Editing a minibinder against a NUMOD4 motif-containing HNH endonuclease

The target is a NUMOD4 motif-containing HNH endonuclease from Bacillota: MDEIWKPVTGYEGLYEVSNTGKVKSLKRTVKTYNDWDRTFNERLLTLHSSKLTKRHPKPMYHVELWKNNKRKVVSIHRLVAETFIPNPDGKPQVNHKDGNRANNSVENLEWVTCSENSKHAYRTGLAKPKRCKPIQGTNKITGSVVEFSSIEEAARTLKGNPDAIRSALKGRSTSSCGYYWKYIV

The starting design is a 68-residue minibinder: SLEEKMFKIIQKIMFDLALKAIDKAEEKGNQAVVETLESIYIALLNSKDKDEFLGFAERLLEVIEENQ

In silico complex, binder last:
């Protein structure tokens, strides 16, 4: 299969994602403080995985994207699916067909509902997802934005308490884990 | 003003520090740190005001300390 690269939506000219689950930052030339050119080379991005715990024994892989001085932590499987797989029904989650979270090739990914994902995870021995409403966090200090497919994903990735994130989303607290939270869509 | 001159000196120091940190991380082969530092450098360049600049400068110092 030929490797195809496309711009990450909303990050045109900054990042590209491949149909094989790779992400790269594009070459950038900036003027330094002394008015010299500095070139930052094109780079394959380093994958970040969640720490494995007894409750989270399978890693999820992420990358950090930057735009307009804001950092966004994004799941690789969502980047691939959002870029290469049409989602006319607006399904909220992306599933790994073979259950292997490291296999982010487009052929292994599909858009799913919470019910569909729960049934697939149950049949394959994967954990049951509990919540499927995507959320966005804005860092209180830097304004950096993070997005997650669920409260549980956010809590796992940020090593935080999902109940604290729920409280912030419901307005019982202003923030949680250093972020302001809201639902997407 | 003296305050404006002092801030410009701070900016020069932070830009020089960021470029040195990038070069050091490249020498060590620590690509994840290089990616982060390059993004911070660009954020320093594009900061809209002193508060935003100082916020990214603080982040720069944290990354350097974490990856000595």
């Amino acid at each position: 299969m030929d490797e195809i690269w496309k711009p990450v939506t909303g990050y045109e000219g900054l990042y590209e994602v491949s149909n094989t689950g790779k992400v790269k930052s594009l070459k950038r030339t900036v003027k330094t403080y002394n008015d010299w050119d500095r070139t930052f080379n094109e780079r394959l991005l380093t994958l970040h995985s969640s720490k494995l715990t007894k409750r989270h024994p399978k890693p999820m892989y992420h990358v950090e994207l930057w735009k307009n001085n804001k950092r966004k932590v994004v799941s690789i499987h969502r980047l691939v699916a959002e870029t290469f797989i049409p989602n006319p029904d607006g399904k909220p989650q992306v599933n790994h067909k073979d259950g292997n979270r490291a296999n982010n090739s487009v052929e292994n990914l599909e858009w799913v509902t919470c019910s569909e994902n729960s049934k697939h995870a149950y049949r394959t021995g994967l954990a049951k997802p509990k919540r499927c409403k995507p959320i966005q966090g804005t860092n209180k200090i830097t304004g950096s934005v993070v997005e997650f497919s669920s409260i549980e994903e956010a809590a796992r990735t940020l090593k935080g308490n999902p109940d604290a994130i729920r409280s912030a989303l419901k307005g019982r607290s202003t923030s949680s884990c250093g972020y302001y939270w809201k639902y997407i869509v | 003003s003296l305050e404006e001159k002092m801030f410009k000196i701070i900016q020069k120091i932070m830009f020089d520090l960021a470029l040195k940190a990038i070069d050091k991380a490249e020498e060590k082969g620590n690509q994840a740190v290089v990616e982060t530092l390059e993004s911070i450098y660009i954020a320093l360049l594009n900061s809209k005001d002193k508060d935003e600049f100082l916020g990214f400068a603080e982040r720069l110092l944290e990354v350097i300390e974490e990856n000595q």

All structures and binding changes described here are computed predictions, not measurements.

Our first baseline is the starting design. On its helix 1, K8 grazes target Y33 and D23 forms a salt bridge with target R38. Does K8->L/D23->G raise predicted binding?

Prediction: It doesn't; it lowers it. Neither new residue keeps a steady contact, and binder I22 comes off target F40. Glycine cannot pair with arginine and tends to destabilize helices, so it may be the costlier edit. The baseline stays.

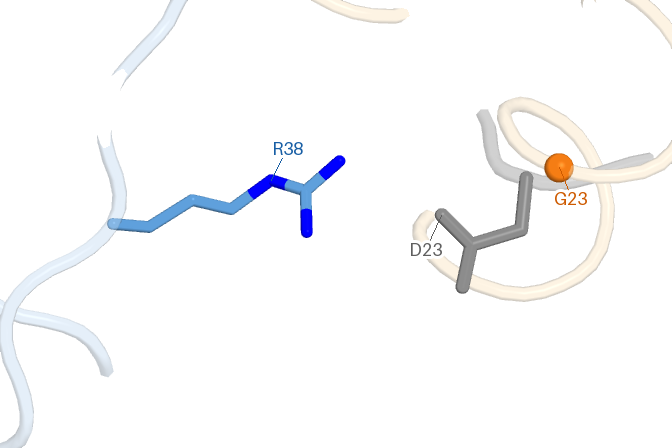
D23->G beside target R38, with the old side chain gray, the new one orange and the target's residues blue. In every panel, a dashed line is a polar contact in that particular model; the description keeps to bonds found in a majority of the models.

Take the same two residues, facing target Y33 and R38, but keep the negative charge. Would K8->I/D23->E be a stronger or a weaker candidate in the model?

Prediction: Weaker, it seems. Neither replacement holds on to the target, and binder I22 again loses target F40, despite new contacts from binder D16 and L45. Charge alone apparently does not secure the bridge; aspartate's shorter reach may matter, though K8 changes too.

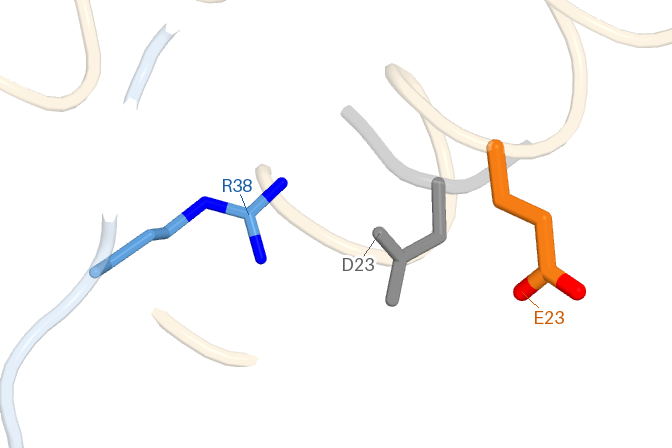
D23->E shown with target R38.

Binder F15, on helix 1, rests against target Y33. Binder E38, on helix 2, lies against target F40 and pairs with target R43. True or false: F15->I/E38->K would cost the binder some predicted binding.

Prediction: True, and the loss is large. The mutant has no reliable placement on the target, so there are no contacts to read. Lysine facing arginine plausibly brings repulsion, and losing the aromatic ring may add to the cost.

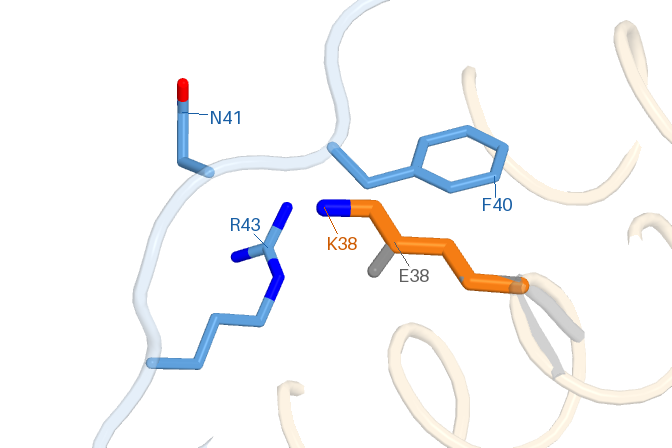
E38->K laid onto the baseline's pose, with target F40, N41 and R43.

Binder Y41, on helix 2, leans on target F40, while binder K8 only brushes target Y33. With K8->Q/Y41->F, is modelled binding tightened or loosened?

Prediction: Loosened, by the look of it. Binder F41 still meets target F40, Q8 has no lasting partner, and binder E52 gains a hydrogen bond to target N69. These contacts do not explain the decline. Either the tyrosine hydroxyl or the lysine could matter.

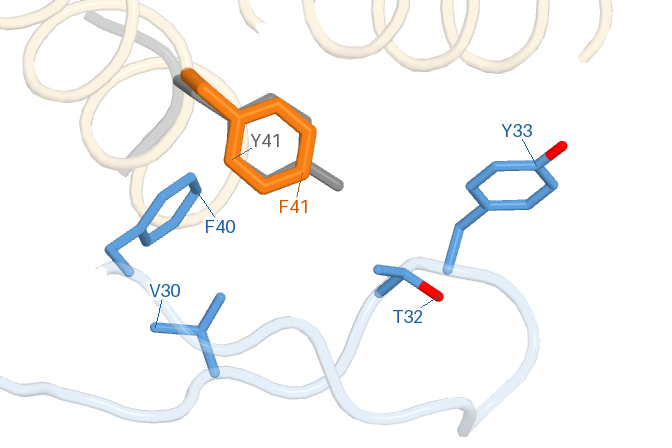
Y41->F among target V30, T32, Y33 and F40.

Return to binder E38, the partner of target F40 and R43, and add its helix 2 neighbour I40, which has no steady target contact. In the computational model, does E38->K/I40->E tighten or loosen the complex?

Prediction: It loosens it greatly, and again no dependable pose emerges. Two mutants sharing E38->K now behave alike, which points toward the charge reversal, although neither tests it alone.

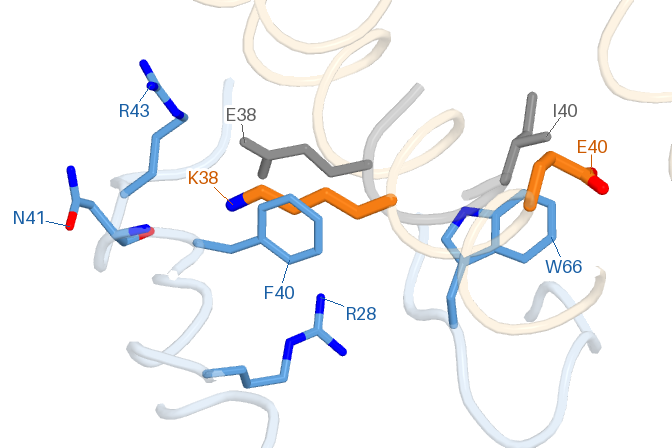
E38->K/I40->E with target R28, F40, N41, R43 and W66.

Toward opposite ends of helix 2, binder Q31 hydrogen-bonds to target R43 and binder L45 touches target V30. Can you say whether Q31->N/L45->K raises predicted binding?

Prediction: It does. Binder N31 only skims target R43 and T46, but binder K45 lies along target K31 and hydrogen-bonds to its backbone. Lysine offers both a hydrocarbon stem and a donor at its tip, which may suit this strand. Elsewhere, binder E26 gains a salt bridge to target R38, and binder R59 ends up near the like-charged target R71. This mutant becomes the baseline.

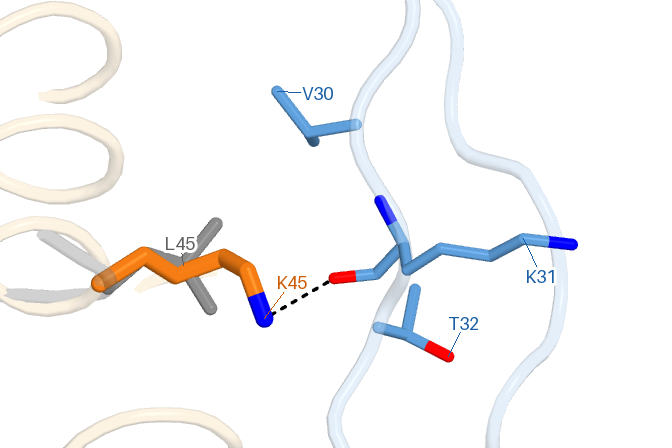
L45->K beside target V30, K31 and T32.

Binder K12, on helix 1, sits against target Y33, and binder S47, in a loop, lightly touches target N69. Would K12->R/S47->K make a stronger or a weaker predicted binder?

Prediction: Much weaker, it seems. Binder R12 keeps target Y33 and binder K47 settles against target N69, but binder A43 loses its backbone hydrogen bond to that asparagine, and binder L19 leaves target R38. The larger side chains may shift the binder's seating, at a cost that new contacts elsewhere do not repay.

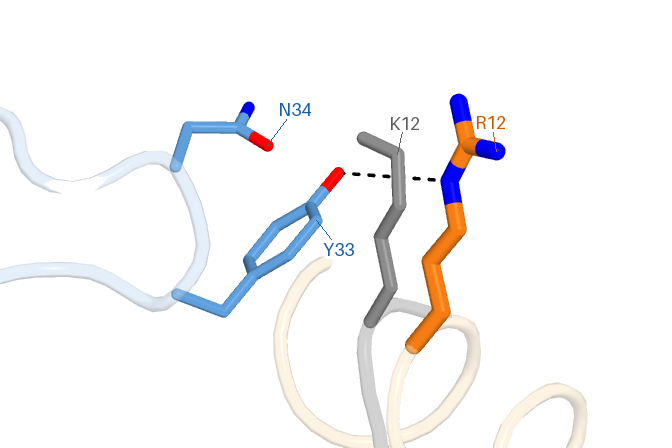
K12->R next to target Y33 and N34.

On helix 2, binder A32 touches target T46, while binder A43 meets target N69 and bonds to it through the backbone. True or false: A32->E/A43->S would cost some computed binding.

Prediction: False; binding is retained at about the same level. Binder S43 does what alanine did, and binder E32 keeps target T46 while adding a hydrogen bond to target H48. An exposed hydrogen bond competes with water, which may be why it earns little. Neither edit enters the baseline here.

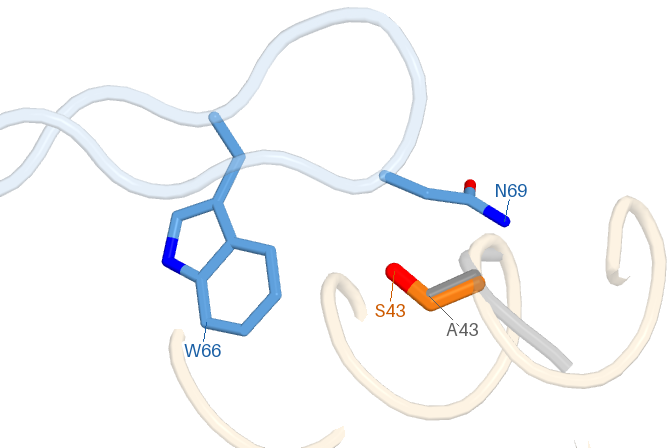
A43->S with target W66 and N69.

Back on helix 1, binder I22 presses against target F40 and binder D23 pairs with target R38. With I22->T/D23->P, is predicted binding tightened or loosened?

Prediction: Loosened sharply, by the look of it. Binder T22 merely grazes target R38, and P23 holds nothing. The bridge from binder E26 to target R38 disappears, as does the bond from binder K45 to the target backbone. Proline probably distorts the helix, while threonine offers the aromatic ring less nonpolar surface.

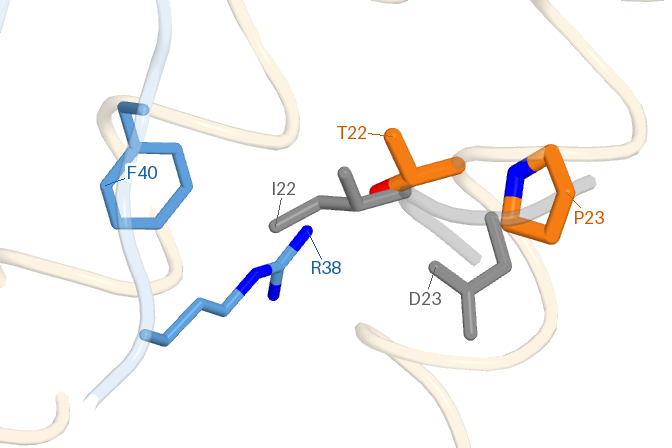
I22->T/D23->P with target R38 and F40.

On the same helix, binder Q11 has no steady partner, and binder L19 lies against target T32 and R38. In the model, does Q11->E/L19->F tighten or loosen the complex?

Prediction: It loosens the complex. Binder F19 keeps both partners and also reaches target F40, and two hydrogen bonds to the target backbone appear elsewhere. However, binder E38 loses a salt bridge to target R28. The bulky ring may buy its extra contact by disturbing a more valuable one.

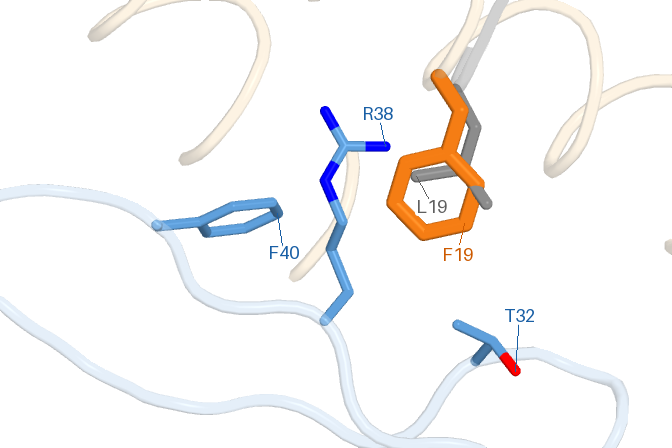
L19->F among target T32, R38 and F40.

Binder A32 still touches target T46, and binder R59, on helix 3, sits close to the positive charge of target R71. Does A32->E/R59->Y raise computed binding?

Prediction: It does. Binder Y59 nestles among target T53, H56, W66 and R71, hydrogen-bonding to target E64 and R71. Binder E32 gains a salt bridge to target K58 and a hydrogen bond to target S50. Exchanging a repelled charge for a ring that both packs and bonds is a likely benefit. The earlier mutant containing A32->E was flat, but the glutamate finds new partners here, so both edits may contribute. Both join the baseline.

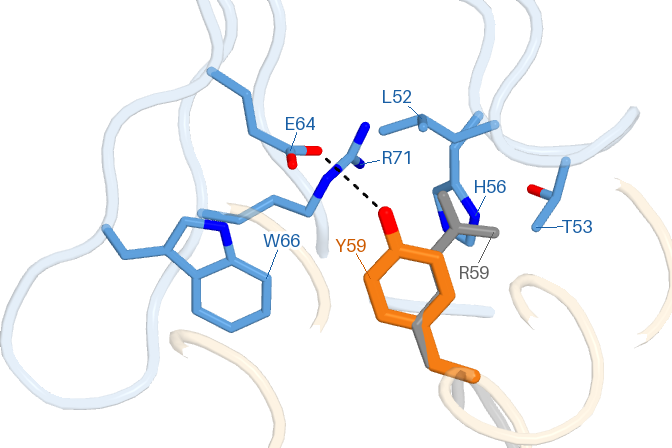
R59->Y, with the old binder laid onto the new pose, among target L52, T53, H56, E64, W66 and R71.

Binder E32 now reaches target T46, S50, L52 and K58, and binder N67, in the terminal loop, hydrogen-bonds to the backbone of target L52. Would E32->D/N67->D be a stronger or a weaker candidate in the model?

Prediction: Far weaker, it seems. Binder D32 keeps only target T46, and D67 has no stable contact. Aspartate is probably too short to reach target K58, and unlike asparagine its side chain cannot donate a hydrogen bond. Binder T36 also loses its bond to target E64.

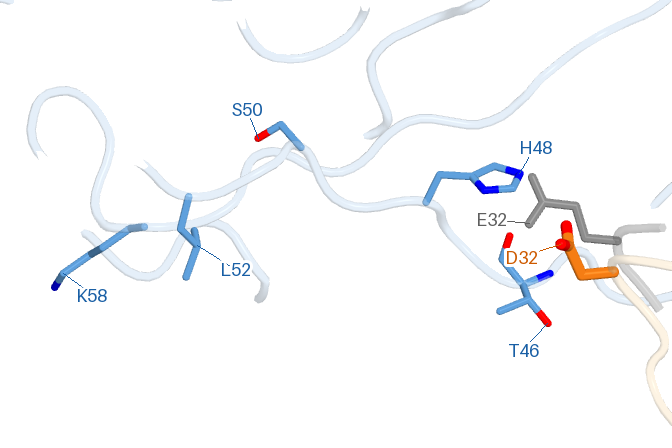
E32->D with target T46, H48, S50, L52 and K58.

In this baseline, binder L19 on helix 1 rests on target T32, and binder V34 on helix 2 rests on target R43. True or false: L19->E/V34->T would cost some predicted binding.

Prediction: False; it gains binding. Binder T34 keeps target R43, while binder E19 only brushes target T32 and R38. Binder E38, Y41 and E62 add packing, though other contacts lapse, including the bridge from binder E26 to target R38. The contacts give no clear explanation; perhaps polar and acidic side chains suit this arginine-rich surface. This mutant becomes the baseline.

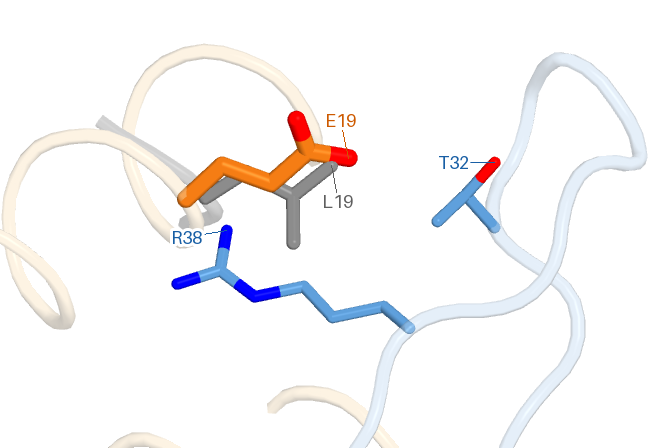
L19->E near target T32 and R38.

Along helix 2, binder E32 now touches target L45 and pairs with target K58, and binder S39 sits against target W66. With E32->S/S39->P, is modelled binding tightened or loosened?

Prediction: Greatly loosened, by the look of it. Binder S32 loses the salt bridge and scarcely reaches target T46 and H48. Binder P39 still meets target W66, but binder E35 trades target Y15 for T46. Proline in mid-helix may bend the main binding element, compounding the lost charge.

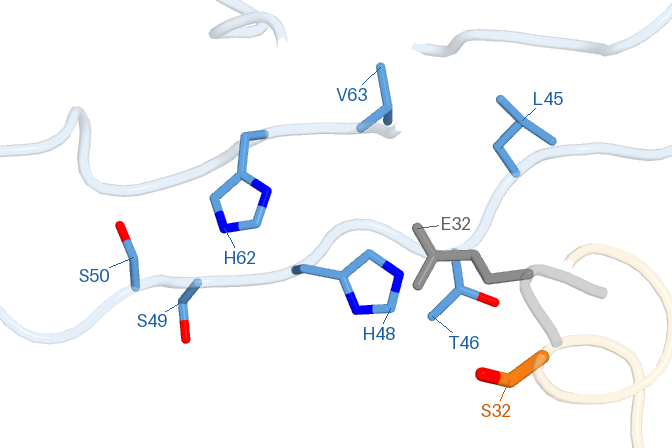
E32->S with target residues including L45, T46, H48 and S50.

Binder E38 now bridges target R28 and R43 while lying against target F40; next door, binder S39 touches target W66. In the computational model, does E38->W/S39->D tighten or loosen the complex?

Prediction: It loosens it by a wide margin. Binder W38 spreads over target V30, R38 and F40, and binder D39 hydrogen-bonds to target W66. Yet both of the glutamate's bridges are gone, binder I22 leaves target F40, and binder E32 loses its bridge to target K58. Added bulk seems a poor substitute for paired charges.

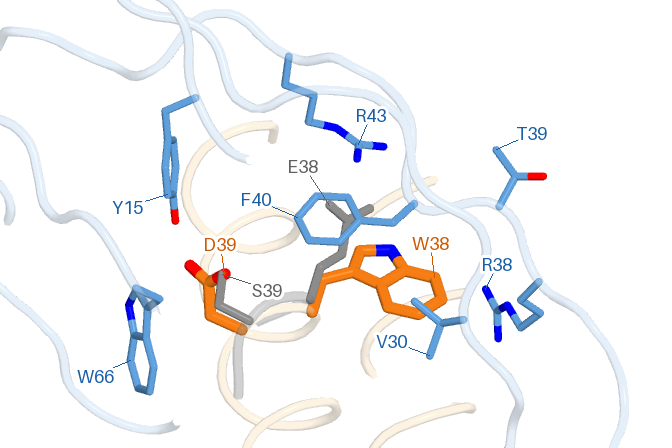
E38->W/S39->D with target residues including V30, R38, F40, R43 and W66.

On helix 3, binder E62 touches target T53, pairs with target R55 and hydrogen-bonds to target H56. Change it along with binder E38, the partner of target R28 and R43. Does E38->W/E62->T raise predicted binding?

Prediction: It doesn't; it lowers it severely. Binder T62 makes no steady contact. Binder W38 again covers target V30, R38 and F40, and binder I22 again loses that phenylalanine, suggesting that tryptophan crowds it out. Both edits remove an acid from an arginine, so both probably contribute. The baseline stays.

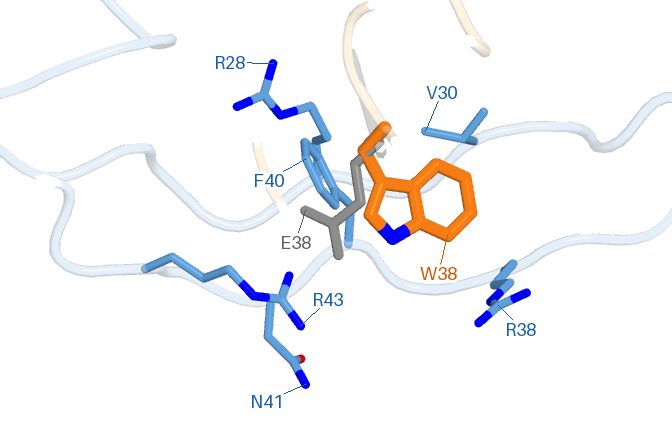
E38->W among target R28, V30, R38, F40, N41 and R43.

The best design overall carries L19->E/Q31->N/A32->E/V34->T/L45->K/R59->Y. It has a confidently modelled interface and is predicted to bind far better than the start: SLEEKMFKIIQKIMFDLAEKAIDKAEEKGNNEVTETLESIYIALKNSKDKDEFLGFAEYLLEVIEENQ

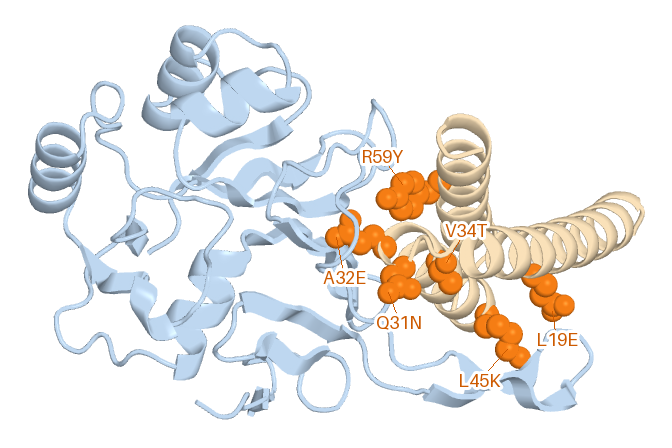
The whole final complex, with the target pale blue, the binder pale orange and the side chains that differ from the start as orange spheres.

What, then, does this target want? The predictions favor acids of suitable reach facing its basic residues. Helix 2 carries the centre of the interface, with binder E38 between target R28 and R43, binder E35 at target R28 and Y15, and binder E32 reaching target K58. On the flanking helices, binder D23 and E26 pair with target R38 and R43 respectively, and binder E58 and E62 pair with target R55.

The predictions also favor covering the target's aromatic rings: Y33 with binder K12 and F15, F40 with binder I22, Y41 and I42, and W66 with binder S39, I40, F56 and Y59. At the edges, binder K45 and N67 supply hydrogen bonds to the target backbone, while binder positions 19 and 34 accept polar side chains.

Because the edits come in pairs, the lessons for single positions remain inferences. With that caution, the predictions favor a binder that avoids lysine or tryptophan at 38, aspartate or serine in place of E32, arginine at 59, replacement of K8 or D23, and proline within the contacting helices. They give little reward for extra bulk that comes at the expense of an established salt bridge.